Student: The target is an SMI1/KNR4 family protein from Periweissella cryptocerci: MDKYKFLSKYTLSDSKAIPVKNSRKLGEIRVPEYWLAILDEKDIEKKKNIVLNEWKKYVKVELRNTIQYLESFLKNIELFRVEDDVYLLYTIESYQTNKTMYYAGGNPLTIHRDMNDNLKALWGNIPIALRNFYEKLHDGFYYYPSQSMGLDKMLNIESMDDVELPLNIEPKINIQNTYNFLSTGSGSYVTLDITNDENVKTMIWLKDFEPMLDLEFWDAIDEYYYIGFDE

The starting nanobody, numbered sequentially rather than by an antibody scheme, is: QVQLQESGGGLVQAGGSLRLSCAASGRINSILSVGWYRQAPGKERELVATIILNIYIKYADSVRGRFTIARDNAKNTVYLQMNSLNPEDTAVYYCNALGLSAELPRIYQYWGQGTQVTVSS

Here is the predicted structure of the unmutated complex.
């Protein structure tokens, strides 16, 4: 199946995913400078270096295994748009299965448009690497067909107070200040309680199972990326 | 499909040691956790040890310091080394894994059939 016909099948509201082959196709839409560098570059290996060097600026340590996987198995990087939204498309070949996995990285220049008001008030409590990811690298980075298995776009980040909780345990956290940064769509979430910037707490919520506690946020995110890529 | 098969159970005297193995048929690419549970007669199944995200290890209080869990990814196998066994450790030991699929984001649970460990006084 043609790549953009496939992507359009998984795009909502009968909208189409359309490749962006030059900067004139962006119209008035602003994108980061490194996206323009990718757009102007024809050599696939140089495109990969541009994007991965940008990842290393902000999340080199935090997403080390993700970056290593992309260094080996990212096969192409290109821009596409759906109406007024522009994305980077990552074409990743699964090491285990040789299956093609399409991930989308959102436009970081638009995150404040979509940010929840309560999250805006707490944004300064977010760890610096995560703030830099959203502000400078991507508005989320996720498996495009299911819009899951990665850091969610800002529009989908909400307080756990607004989400039906798993049945097993209510943890000792501030639910109103606990935000889901990754959702699998089946009642599993990776969350941060950002009430106190000196004691940010990570949880993995699992429908029908006990939540996973006492772990580092980036360890969870890095592992979920590996799970998604290697399908 | 993934199938889990335990081995290494048996009869052992108090103070002795056993090593349990859990081999997976098929490849479990998307493991959130893998570990061991046990069930003694008349009791509920309880966690013994688990590996979470291939990094974090959790032990039940009753086995901490005596049991060690380890994973051999090349052999697709999880081990439970049980030292200083006492009669309270007598149970059927079950291998358990929780996995996730990116295309159908569901949590999948797999159980082995169990292996009997009997510790005599």
């Amino acid at each position: 199946m043609d790549k953009y016909k496939f992507l359009s099948k998984y795009t909502l509201s009968d909208s189409k995913a359309i490749p962006v082959k030059n900067s004139r196709k962006l119209g008035e839409i602003r994108v980061p400078e490194y996206w323009l560098a990718i757009l102007d570059e024809k050599d696939i290996e140089k495109k990969k270096n541009i994007v991965l060097n940008e990842w290393k600026k902000y999340v080199k340590v935090e997403l080390r295994n993700t970056i290593q996987y992309l260094e080996s198995f990212l096969k192409n990087i290109e821009l596409f748009r759906v109406e007024d939204d522009v994305y980077l498309l990552y074409t990743i070949e699964s090491y285990q299965t040789n299956k093609t996995m399409y991930y989308a990285g959102g436009n970081p220049l638009t995150i404040h448009r979509d940010m929840n008001d309560n999250l805006k008030a707490l944004w300064g409590n977010i760890p610096i690497a995560l703030r830099n990811f959203y502000e400078k690298l991507h508005d989320g980075f996720y498996y495009y067909p299911s819009q899951s298995m990665g850091l969610d776009k800002m529009l989908n980040i909400e307080s756990m107070d607004d989400v039906e909780l798993p049945l097993n345990i209510e943890p000792k956290i501030n639910i109103q200040n606990t935000y889901n940064f990754l959702s699998t769509g089946s009642g599993s979430y990776v969350t941060l309680d950002i009430t106190n910037d000196e004691n940010v707490k990570t949880m993995i919520w699992l429908k029908d199972f006990e939540p996973m506690l006492d772990l580092e946020f980036w360890d969870a995110i890095d592992e979920y990326y590996y799970i998604g890529f290697d399908e | 499909q993934v199938q889990l098969q335990e081995s290494g159970g048996g009869l052992v005297q108090a103070g002795g040691s056993l090593r349990l193995s859990c081999a997976a048929s098929g490849r479990i690419n998307s493991i959130l956790s893998v570990g061991w549970y046990r069930q003694a007669p008349g009791k509920e199944r309880e966690l013994v040890a688990t590996i979470i995200l291939n990094i974090y290890i959790k032990y039940a209080d009753s086995v901490r310091g005596r049991f060690t869990i380890a994973r051999d990814n090349a052999k697709n196998t999880v081990y439970l080394q049980m030292n200083s066994l006492n009669p309270e450790d007598t149970a059927v030991y079950y291998c358990n894994a929780l996995g996730l699929s990116a295309e159908l984001p569901r949590i999948y649970q797999y159980w082995g059939q169990g292996t009997q460990v009997t510790v005599s006084s």

Where does it sit?

Tutor: Mainly on the target's C-terminal region, where hydrophobic I204, F209, M212, Y224 and I227 lie among acidic D219, E223 and E231. All structures and effects on binding here come from computation, not experiment. Each mutant is compared with the parent, the best design so far.

Student: What does I52L+P105A do to the nanobody?

Tutor: It is predicted to be tolerated, and the parent stays. In CDR2, L52 keeps target M212 and reaches I204; in CDR3, the A105 backbone hydrogen-bonds to target S186. Losses, including binder Y56's bond to target D219, may offset these gains.

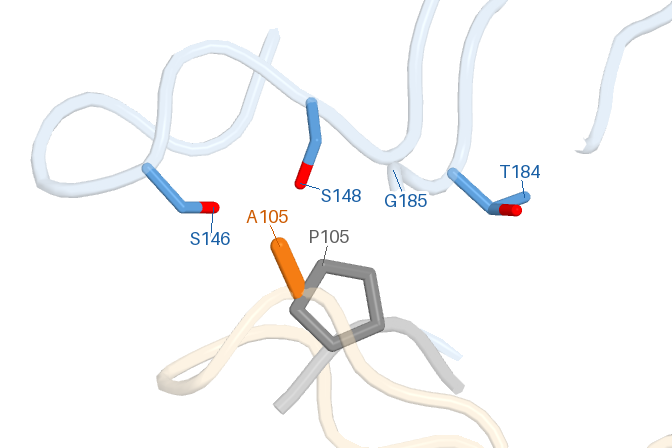
P105A near target S146, T184 and G185, with the old side chain gray, the new orange and target residues blue. The close-ups each come from a single predicted structure, whose polar contacts are dashed; the text goes by what most predictions agree on, which may be fewer bonds.

Student: And L98Y+A102R?

Tutor: It comes out far behind in the prediction. In the parent's CDR3, L98 rests on target F209, and A102 against target M149 and E231. The mutant cannot be placed reliably; the larger side chains may not fit, but neither can be singled out.

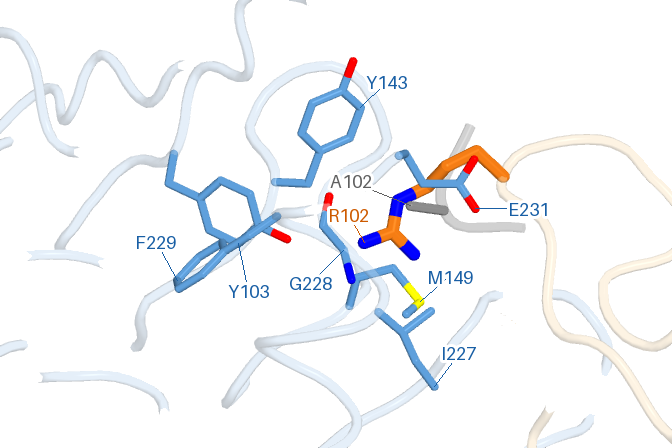
A102R laid onto the parent's pose, near target Y143, M149 and E231.

Student: What about L53I+Y56L in CDR2?

Tutor: This is predicted to be severely damaging. Binder L53 normally meets target I204, A220 and E223, while Y56 hydrogen-bonds to target D219 and the E216 backbone. No dependable pose emerges, but leucine lacks tyrosine's hydroxyl, and isoleucine's branching may fit poorly.

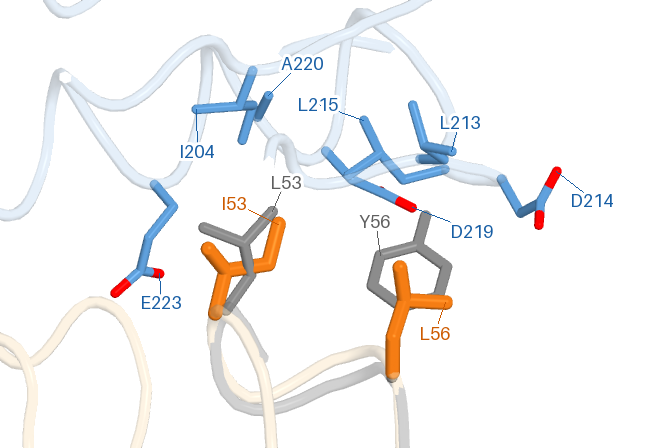
L53I+Y56L laid onto the parent's pose, near target I204, L215, D219 and E223.

Student: How does Y56V+L100F fare?

Tutor: The prediction puts it far behind. Valine cannot make Y56's side-chain hydrogen bonds, and phenylalanine may crowd the spot where CDR3's L100 meets target M149, T184, Y224 and I227. With the mutant's placement uncertain, both explanations are tentative.

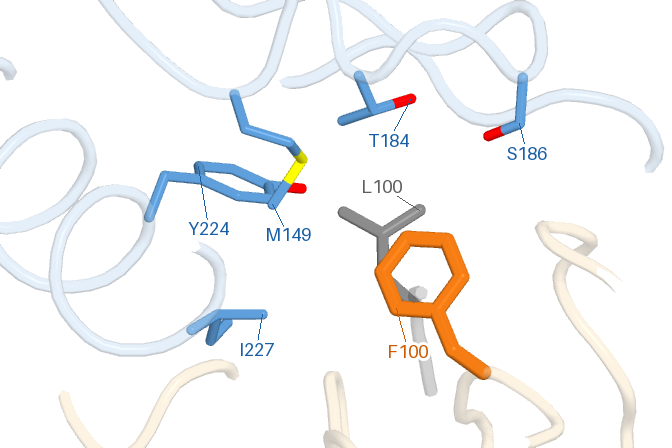
L100F among target M149, T184, Y224 and I227.

Student: And P105A+R106A in CDR3?

Tutor: It is predicted to be advantageous and becomes the parent. Both original residues only graze the target. Alanine has the backbone NH that proline lacks, and A105 hydrogen-bonds to target S186, while A106 stays peripheral. That bond also appears in I52L+P105A, so it may not explain the gain alone. Elsewhere, binder N29 and S101 gain bonds to target D230 and E231 respectively, and binder L32 meets target M212.

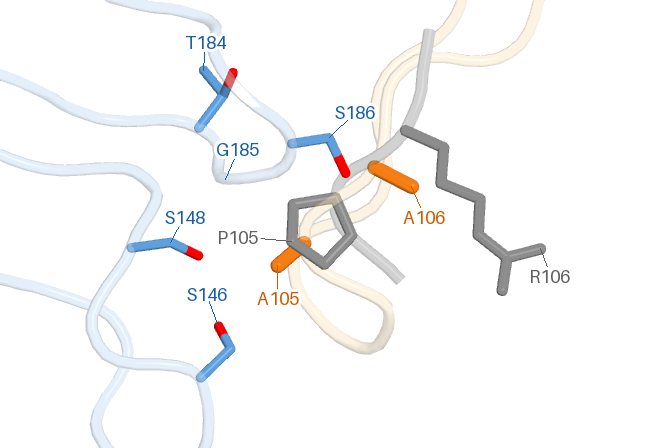
P105A+R106A beside target T184, G185 and S186.

Student: What happens with L53A+K58S?

Tutor: It falls far behind in the prediction. In CDR2, A53 loses most of leucine's packing, and S58 gives up lysine's salt bridge to target D214 and bond to the L213 backbone. The pose shifts, suggesting that one or both residues position the loop.

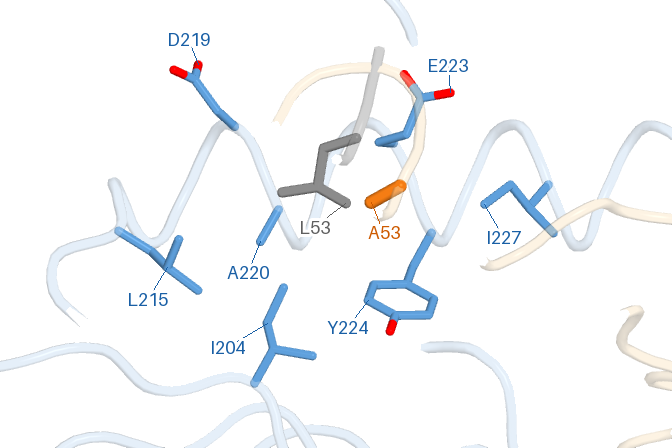
L53A near target I204, A220, E223 and I227.

Student: And K58R+A102V?

Tutor: This mutant is predicted to be tolerated but is not kept. Binder R58 trades the salt bridge for a bond to target D214's backbone. Binder V102 still lies against target Y143 and M149 but loses backbone bonds to S146 and E231. A little extra bulk apparently fits.

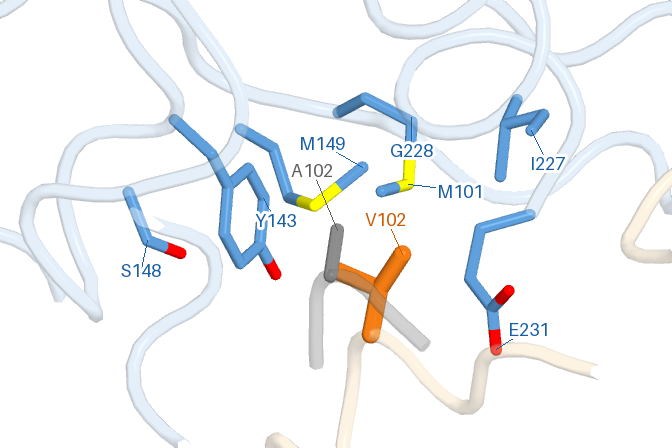
A102V near target Y143, M149 and E231.

Student: What of L98R+A106D?

Tutor: It comes out level in the prediction, so the parent stands. Binder R98 exchanges packing on target F209 for a salt bridge to D208 and a bond to the K207 backbone, plausibly an even trade. Binder D106 only brushes target S186.

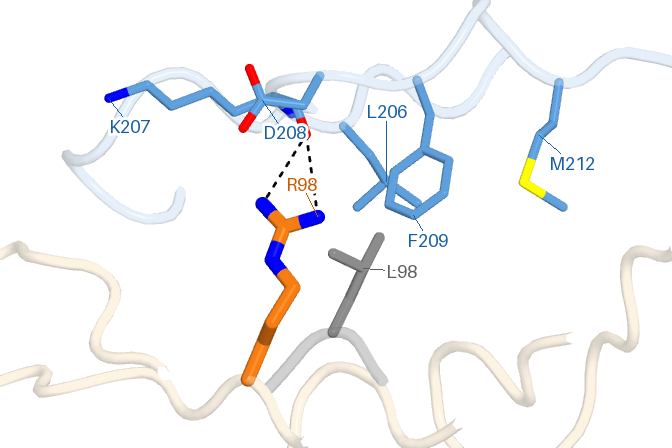
L98R beside target K207, D208 and F209.

Student: How about R27G+S33N in CDR1?

Tutor: That is predicted to be damaging. G27 loses arginine's light touch on target Q96 and T97, although N33 settles against target M212. Hydrogen bonds from binder K58 to target L213 and binder E103 to target Y143 also disappear, so the cost may be indirect.

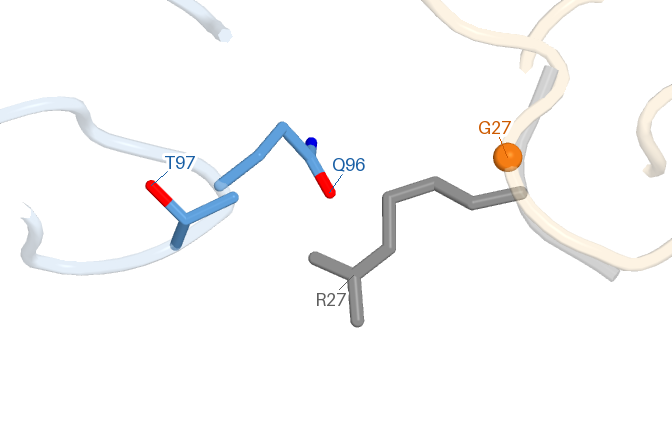
R27G beside target Q96 and T97.

Student: And S30A+K58R?

Tutor: It comes out ahead in the prediction and is the new parent. In CDR1, A30 skims target I227 as serine does. Binder R58 bonds to the backbones of target L213 and D214, giving up the salt bridge, and binder N29 loses its bond to target D230. These contacts do not explain the gain, and neither substitution appears alone.

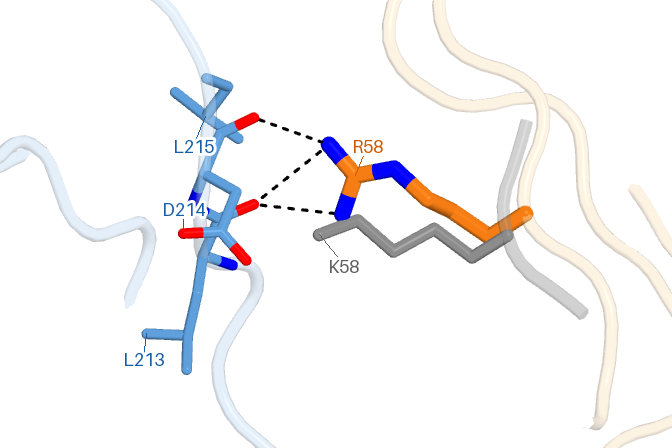
K58R beside target L213, D214 and L215.

Student: What does S101N+E103D do?

Tutor: It is predicted to be very damaging. In the parent's CDR3, S101 hydrogen-bonds to target E231, while E103 forms a salt bridge with target K99 and leans on Y143. Both replacements merely graze target E231. Aspartate keeps the charge but is probably too short, though asparagine may share the blame.

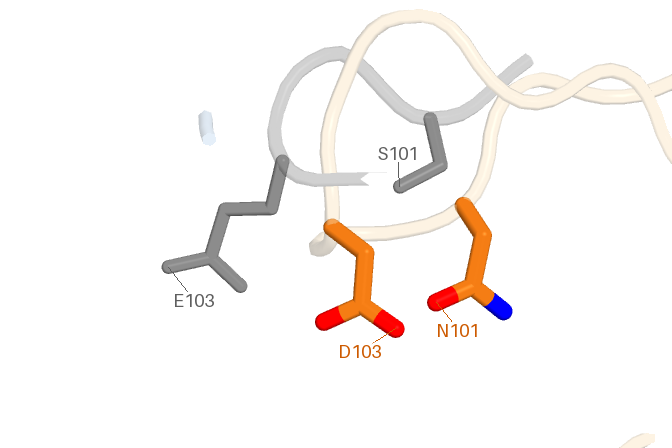
S101N+E103D, with the parent laid onto the mutant's pose and no target residue close enough to draw.

Student: And I52L+L100I?

Tutor: In the prediction it trails by a wide margin. Binder I100 keeps target M149 and adds T184 but loses Y224 and I227. Binder L52 again reaches target I204, and binder Y56 loses target D219. Since I52L is tolerated alongside P105A, isoleucine's shape at 100 is the likelier cause, though it is not isolated.

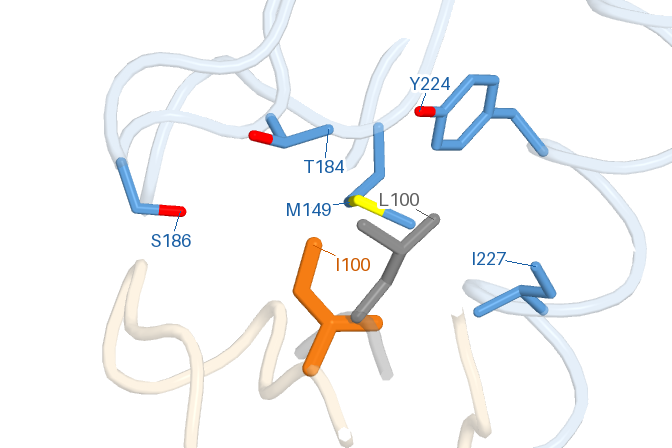
L100I among target M149, T184, Y224 and I227.

Student: What about I52L+Y56F?

Tutor: This pair comes out behind in the prediction. Binder L52 adds target I204, and F56 spreads onto target I204, M212 and A220 but loses the bonds to E216 and D219. Binder R58 also loses its bonds to the target backbone. Extra hydrophobic contact seems a poor replacement for these polar links.

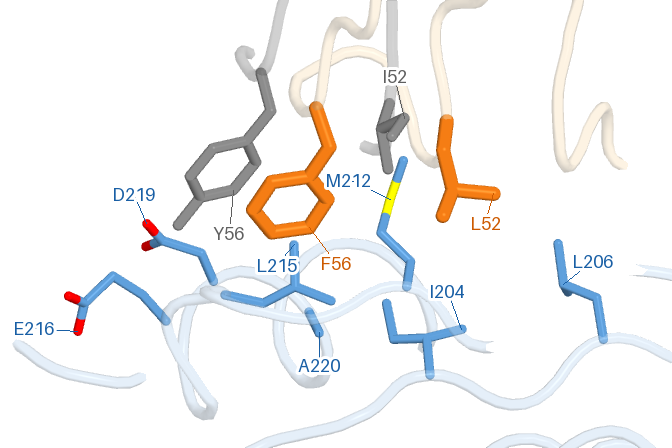
I52L+Y56F near target I204, M212, E216 and D219.

Student: And R27Y+A105S?

Tutor: It is predicted to be strongly damaging. In this parent, R27 lies along target Q96, T97 and E231 and bonds to the D230 backbone; tyrosine keeps only Q96. Binder S105 swaps packing on target G185 for a bond to the T184 backbone, while binder A102 loses target Y143 and S146. Either removing a positive charge near the acidic terminus or disturbing CDR3 could be responsible.

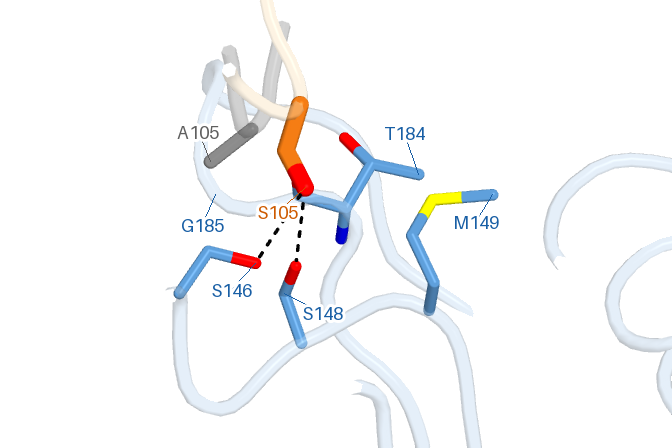
A105S near target S146, T184 and G185.

Student: Which design is best overall?

Tutor: S30A+K58R+P105A+R106A, which comes out far ahead of the start in the prediction and has a confidently modelled interface: QVQLQESGGGLVQAGGSLRLSCAASGRINAILSVGWYRQAPGKERELVATIILNIYIRYADSVRGRFTIARDNAKNTVYLQMNSLNPEDTAVYYCNALGLSAELAAIYQYWGQGTQVTVSS

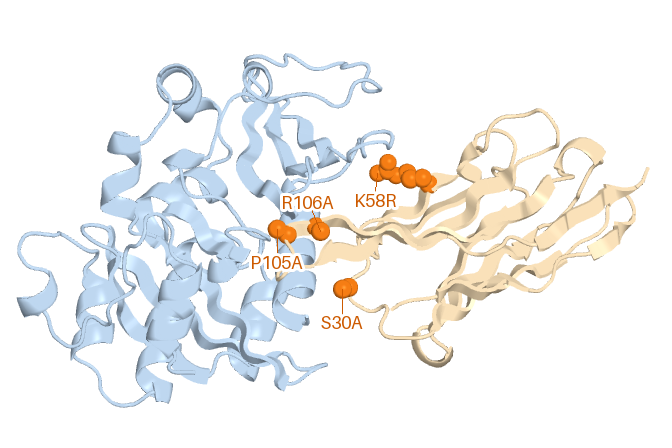
The final complex, with the target pale blue, the binder pale orange and side chains that differ from the start as orange spheres.

Student: So what does this target want from a binder?

Tutor: The predictions favor leucine at binder positions 53 and 100, the first against target I204, A220 and Y224, the second against target M149, Y224 and I227. Around them they favor polar groups with the reach to bond: binder Y56 to target E216 and D219, R58 to the target's L213 and D214 backbones, R27 to target D230, S101 to target E231, and E103 to target K99.

Alanine suits binder positions 30, 102, 105 and 106, and position 98 appears to accept leucine or arginine. Because the substitutions come in pairs, single-position lessons remain inferences. Still, the predictions argue against reshaping leucines 53 and 100, removing Y56's hydroxyl, replacing R27, shortening E103 or putting a long side chain at 102.